The target was a rubrerythrin diiron-binding domain-containing protein from Clostridium.

Target sequence: MPYDIVDLINRVIDIENKVIEIYINVNKKYDSSSYFKIFSKIFMKYEKEKIDYFNSLKMRLNKERIKEIDIYIYDKISSLIAEFNGKISTNCYKDKNVKEFIECVLNMNKDIRALFIDIRGRMIQKNGDGDSYEYEILTDIIKMEEKYIEDLEKVHKQ

Starting minibinder sequence: DAKKKIKKAIKKLKKFRKKVLKFDERASDFLHSQLAEAIEALERLLADMDDGDDDDDDDDDLIELINLLVALMEMLFDRGVEAVARRRFRRRRR

Co-folded model of the target and the binder:
Amino acid sequence: MPYDIVDLINRVIDIENKVIEIYINVNKKYDSSSYFKIFSKIFMKYEKEKIDYFNSLKMRLNKERIKEIDIYIYDKISSLIAEFNGKISTNCYKDKNVKEFIECVLNMNKDIRALFIDIRGRMIQKNGDGDSYEYEILTDIIKMEEKYIEDLEKVHKQ
Amino acid sequence: DAKKKIKKAIKKLKKFRKKVLKFDERASDFLHSQLAEAIEALERLLADMDDGDDDDDDDDDLIELINLLVALMEMLFDRGVEAVARRRFRRRRR
Repeated sequence: MPYDIVDLINRVIDIENKVIEIYINVNKKYDSSSYFKIFSKIFMKYEKEKIDYFNSLKMRLNKERIKEIDIYIYDKISSLIAEFNGKISTNCYKDKNVKEFIECVLNMNKDIRALFIDIRGRMIQKNGDGDSYEYEILTDIIKMEEKYIEDLEKVHKQ
Repeated sequence: DAKKKIKKAIKKLKKFRKKVLKFDERASDFLHSQLAEAIEALERLLADMDDGDDDDDDDDDLIELINLLVALMEMLFDRGVEAVARRRFRRRRR
């Protein structure tokens, strides 16, 4: 079924892969101490675990409950994702100490969370119902991202 | 007193590495590899150090770096421990 929640999850996986590419490029650009390379590898590992979460989510969806997303709503979502992809860059990571590097990671994930929240909000426009299957799935995605942000904030505060 | 701080950081990383080795091999292989790399880097730095080095500010930055690295690795380790525990519950339910 085109333009459904499975397709949207695939678009989200593409975002996480672009984040991995950012860490690869940061690692290449900054021929620095092995510690920054280790940090990059750790954050890439976290992104791979997010992708595993998304793939697992797709496998456990009840396909009979999935509905096609309204084409007008989906077009707006596509524009939000394209705008987000246009904003992400390696610039934040240039000439950073480790704490500033973690702050860049944290801010990027807050922007990802904001994107997920905006997408979810658009799912309820017509019916005003916050308990559709798609809304439930996006709520779980947001909770996963919020847990990661919360954990990163604890590390950053040290 | 930079040598003492680096030796303490190496000891902290080695202690965490022992903790990682006691758990799930799949989740721990990545952490073991990165801990070994970090320990090796610190041991090389220690071997190259002059006893009369007066640059204490760089050493404080390094200790903060190691503390942040350990915290990130502990976060990843804890997620692995929770996942193993959840799988054992599901198997015993049937």

All structures and binding outcomes here were predicted from models of the binder–target complex, and none was measured.

Mutating phenylalanine 30 to leucine in the binder greatly weakened predicted binding relative to the starting design, the initial baseline. Phe30, on the binder's second helix, had rested against the target's Lys41, Ile42 and Lys45. An aromatic ring can cover both a branched hydrocarbon and the long stems of lysines, and leucine probably offered too little surface. The mutant could not be placed reliably on the target and was discarded.

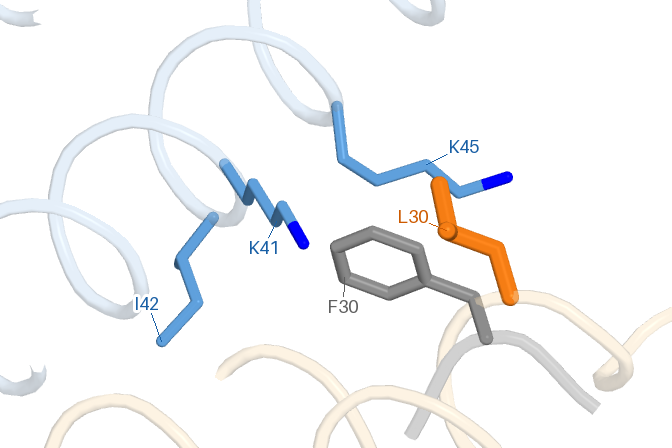
Phenylalanine 30 to leucine, with the old side chain in gray, the new one in orange and the target's Lys41, Ile42 and Lys45 in blue. The close-ups each come from a single predicted structure, whose polar contacts are dashed; the text follows the consensus of the predictions, so the two can differ.

The binder with glutamine 34 to methionine, alanine 71 to proline and leucine 72 to valine was predicted to fall far short of the baseline. Met34 kept glutamine's contact with target Lys41 and added Ile42. On the fourth helix, Pro71 reached target Gln158 as well as Val155, while Val72 traded target Phe43 and a backbone hydrogen bond to Tyr46 for Ile42. The binder's Glu64 also lost its salt bridge to target Lys99. Proline disrupts helical hydrogen bonding, making it a suspect, but the three effects could not be separated.

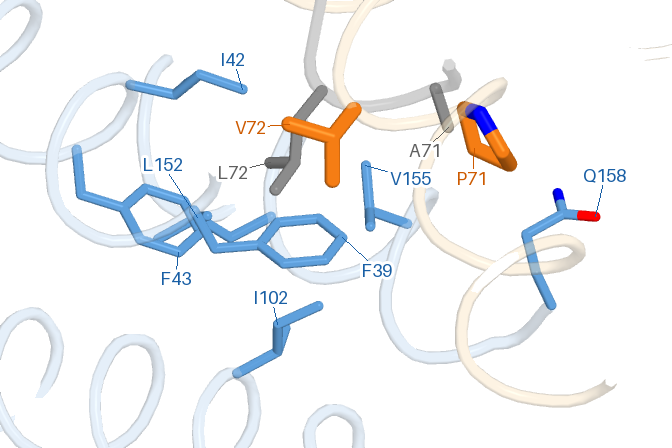
Leucine 72 to valine and alanine 71 to proline, with target residues including Phe39, Ile42, Phe43 and Val155.

The predicted consequence of glutamine 34 to histidine was much weaker binding. Both side chains lay against target Lys41, and the binder's Leu72 even gained a contact with target Ile42. The contacts did not explain the loss, and Gln34 stayed.

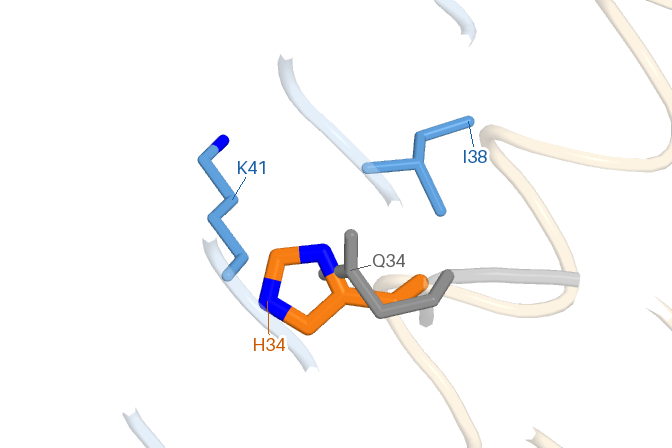
Glutamine 34 to histidine beside the target's Ile38 and Lys41.

In terms of predicted binding, leucine 68 to glutamate made the binder inferior to the baseline. From the fourth helix, leucine had nestled among the target's Phe39, Lys99, Ile102 and Val155. Glutamate gave up that packing for a salt bridge to Lys99. The ion pair apparently did not repay the lost packing and the cost of bringing a charge into a largely nonpolar patch.

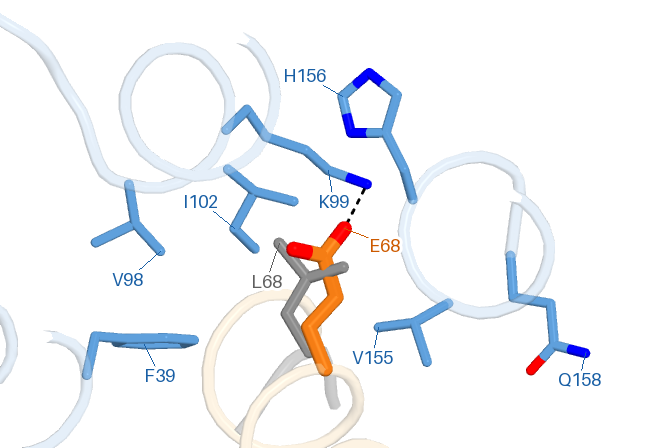
Leucine 68 to glutamate among the target's Phe39, Lys99, Ile102 and Val155.

The next mutant combined leucine 69 to isoleucine, leucine 72 to phenylalanine and methionine 73 to valine, and its computed effect on binding was strongly unfavorable. The original residues had covered the target's Ile38, Phe39, Ile42, Phe43 and Val155. The mutant yielded no trustworthy binding arrangement. Since every replacement was hydrophobic, shape may have been the problem, though no single mutation could be blamed.

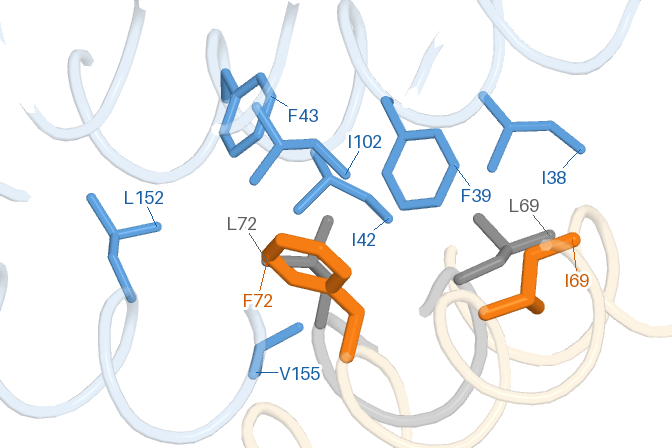
Leucine 72 to phenylalanine and leucine 69 to isoleucine, facing the target's Ile38, Phe39, Ile42 and Phe43.

Applied to the baseline, leucine 68 to glutamine was roughly neutral for predicted binding. Glutamine retained contact with the target's Phe39, Ile102 and Val155, exchanged Lys99 for Gln158, and hydrogen-bonded to the backbone of Val155. Comparison with the similarly sized glutamate suggested that this site tolerated polarity better than negative charge. The starting design remained the baseline.

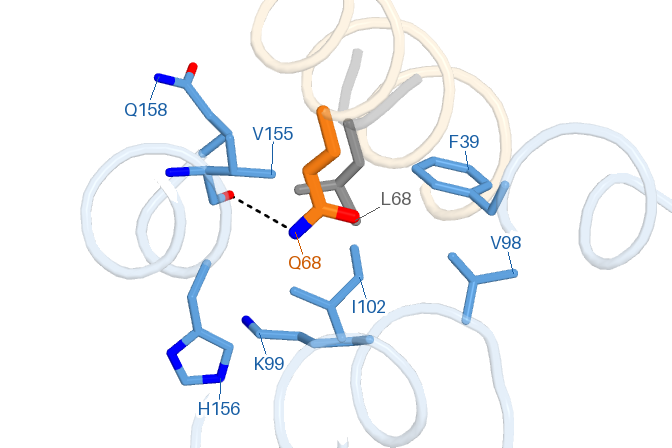
Leucine 68 to glutamine near the target's Phe39, Ile102, Val155 and Gln158.

Mutating leucine 45 to glutamine in the binder strengthened predicted binding. Leucine, on the second helix, had made no lasting contact with the target, whereas glutamine formed a hydrogen bond to target Tyr35. Tyrosine offers a hydroxyl as well as a ring, and the gain plausibly came from giving it a polar partner in place of an idle hydrocarbon. This mutant became the baseline.

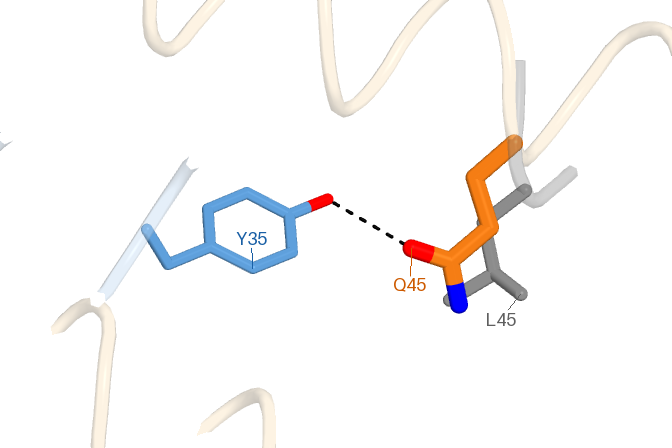
Leucine 45 to glutamine beside the target's Tyr35.

The binder with isoleucine 66 to phenylalanine, leucine 68 to isoleucine and leucine 69 to phenylalanine was predicted to underperform the new baseline badly. Phe69 added target Ile42 to its Ile38 and Phe39 contacts, and Ile68 shifted from target Val155 and Gln158 toward Val98 and Lys99. Meanwhile, target Tyr35 lost contact with binder positions 41, 62 and 66. The added rings may have disturbed the fit around that tyrosine, but this was a judgment on the combination, which was dropped.

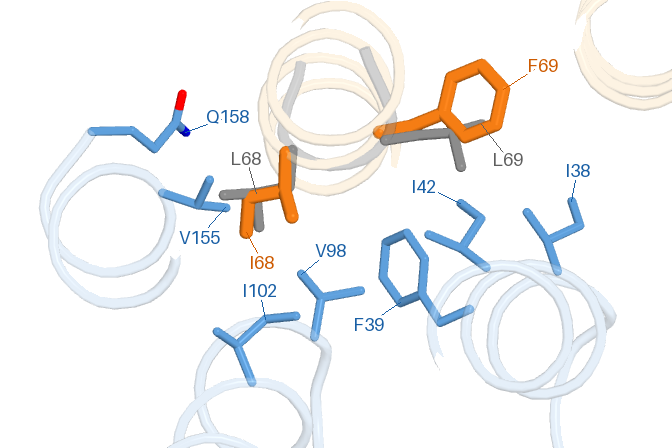
Leucine 68 to isoleucine and leucine 69 to phenylalanine, with the target's Ile38, Phe39, Ile42 and Val98.

Together, leucine 42 to isoleucine, leucine 62 to asparagine and leucine 76 to phenylalanine resulted in weaker predicted binding. Binder position 42 still touched target Tyr35, but position 62 no longer did. Phe76 kept target Lys45 and reached Ile42 and Glu49, while binder positions 72 and 76 both lost their backbone hydrogen bonds to target Tyr46. Reduced cover for Tyr35 or an awkward ring at 76 could have contributed, and none of the mutations was retained.

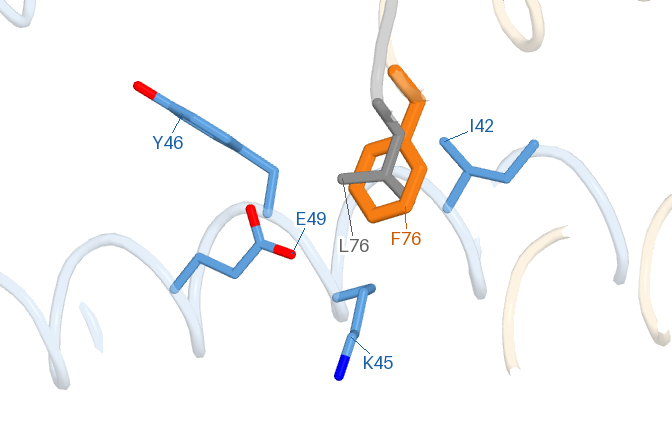
Leucine 76 to phenylalanine near the target's Ile42, Lys45, Tyr46 and Glu49.

As for binding the target, leucine 72 to valine on its own was predicted to make the binder superior to the baseline. Valine kept the target's Phe39 and Val155, gave up Phe43 and the backbone hydrogen bond to Tyr46, and gained Ile42. Neighboring contacts rearranged too, with the binder's Leu69 reaching target Tyr35 and its Ala71 reaching target Gln158. A shorter side chain may have let the helix settle more comfortably. The earlier triple mutant containing Val72 had therefore probably suffered from its other mutations, although it also lacked Gln45. The baseline now carried Gln45 and Val72.

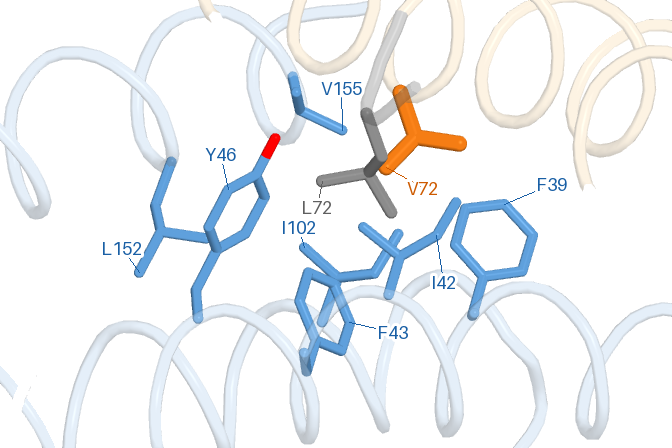
Leucine 72 to valine among the target's Phe39, Ile42, Phe43, Tyr46 and Val155.

For leucine 76 to valine, the predicted effect on binding was essentially neutral. In this baseline leucine lay against the target's Ile42 and Tyr46, and valine reached both. Leucine's extra length seemed unnecessary, but shortening it brought no clear advantage, so Leu76 stayed.

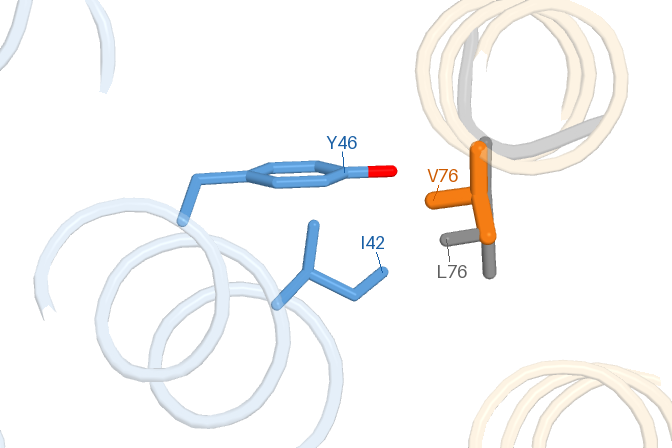
Leucine 76 to valine against the target's Ile42 and Tyr46.

Introduced into the baseline together, aspartate 1 to serine, leucine 65 to serine and leucine 68 to isoleucine favored binding in the models. Binder position 1 had no stable target contact in either form. Ser65 preserved leucine's contacts with target Tyr35 and Val98, and Ile68 preserved those with target Val98, Lys99, Ile102 and Gln158. Elsewhere, the binder's Gln34 reached target Ile42 and its Ala41 reached target Ser33, although its Arg86 came near the like-charged target Lys147. A subtly better fit was possible, but the contacts singled out no cause. All three mutations entered the baseline.

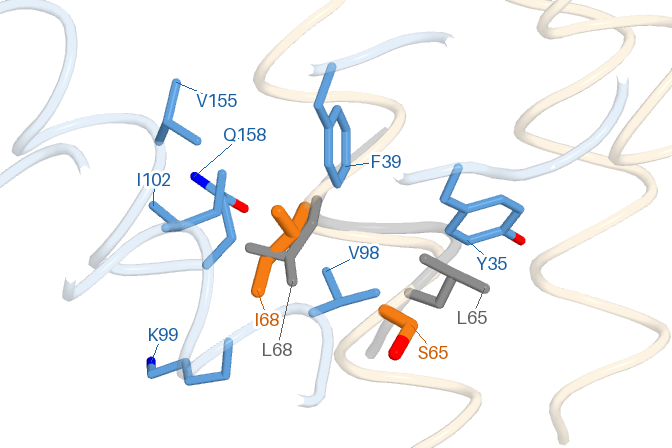
Leucine 68 to isoleucine and leucine 65 to serine, with the target's Tyr35, Val98, Lys99 and Ile102.

Combining asparagine 67 to glycine, leucine 76 to valine and aspartate 78 to arginine left predicted binding about as it was. Binder position 67 only grazed target Gln158 before and after, and position 76 stayed against target Ile42. Unlike aspartate, Arg78 engaged the target, forming a salt bridge with Asp151 but also approaching the positive Lys154. Attraction and repulsion may have offset each other, and the baseline was kept.

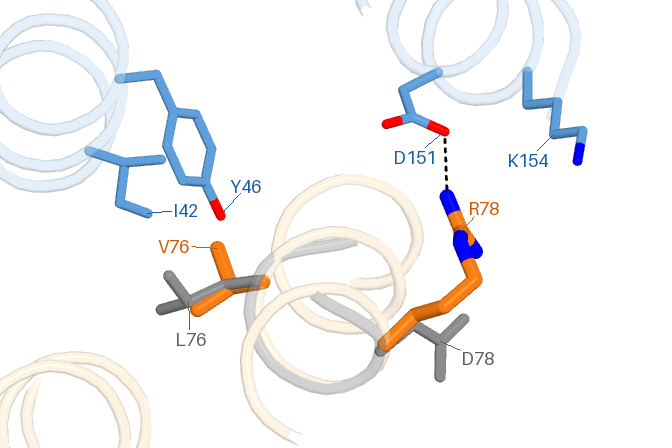
Leucine 76 to valine and aspartate 78 to arginine, with the target's Ile42, Tyr46, Asp151 and Lys154.

The binder with leucine 76 to tyrosine was predicted to bind less well than the baseline. Tyrosine retained target Ile42, added Lys45 and hydrogen-bonded to Glu49, so the new contacts alone did not account for the decline. Valine had been tolerated here, whereas the mutant containing phenylalanine had also lost ground, suggesting that an aromatic ring fitted poorly. Leu76 was retained.

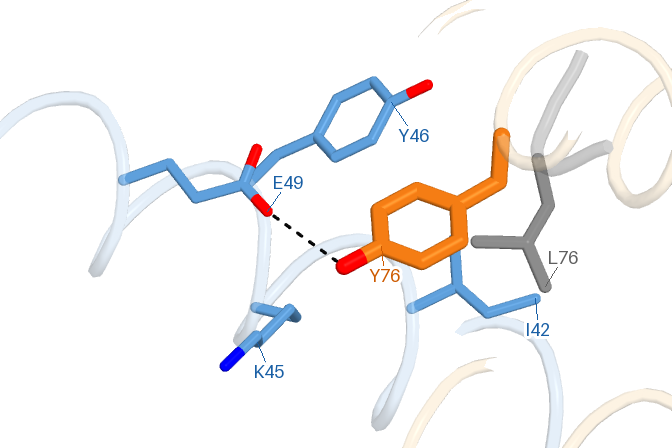
Leucine 76 to tyrosine beside the target's Ile42, Lys45, Tyr46 and Glu49.

The outcome of lysine 8 to serine was largely unchanged predicted binding. This position, on the binder's first helix, made no persistent target contact with either side chain. The binder's Arg86 no longer lay close to target Lys147, but that brought no evident benefit, and the mutation was not adopted.

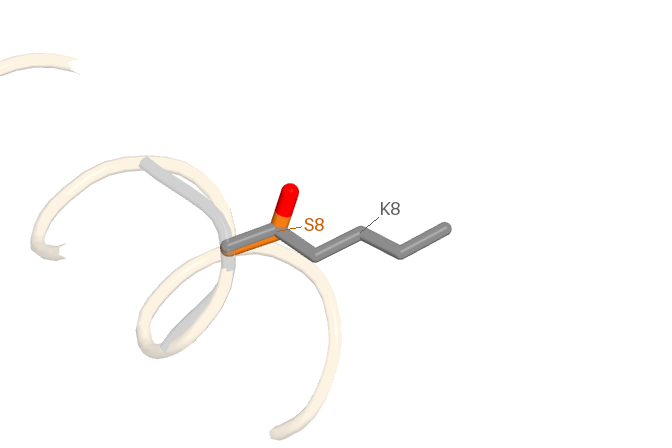
Lysine 8 to serine, with no target residue close enough to be drawn.

The best design overall carried aspartate 1 to serine, leucine 45 to glutamine, leucine 65 to serine, leucine 68 to isoleucine and leucine 72 to valine. Its interface was modeled with confidence, and it was predicted to bind far better than the starting design.

Final sequence: SAKKKIKKAIKKLKKFRKKVLKFDERASDFLHSQLAEAIEALERQLADMDDGDDDDDDDDDLIESINILVAVMEMLFDRGVEAVARRRFRRRRR

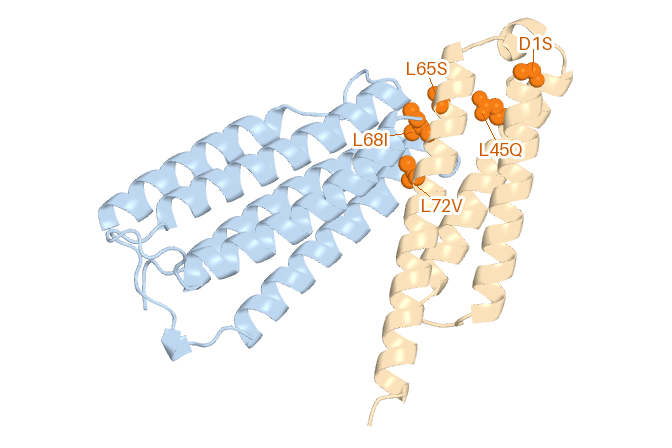
The final complex, with the target in pale blue, the binder in pale orange and side chains that differ from the start as orange spheres.

The predictions favored a binder that gripped this target with its second and fourth helices. On the second, they favored aromatic Phe30 over the target's Lys41, Ile42 and Lys45, glutamine at 34, and glutamine at 45 as a hydrogen-bonding partner for target Tyr35. On the fourth, they favored modestly sized aliphatic residues facing the target's Phe39, Ile42, Ile102 and Val155: isoleucine or leucine at 68, leucine at 69, valine at 72, and leucine or valine at 76, with a small serine accepted at 65. Around this core, the final model paired binder Glu37 with target Lys41, binder Glu64 with target Lys99, and binder Arg79 with target Glu49 and Asp151, although these charges were never varied.

The predictions disfavored leucine at binder position 30, histidine at 34, glutamate at 68 and tyrosine at 76. Proline at 71 and phenylalanine at 66, 69, 72 or 76 were also suspect, though seen only in combinations. Overall, the models favored side chains that fitted the hydrophobic surface, and an added salt bridge or hydrogen bond did not guarantee a gain.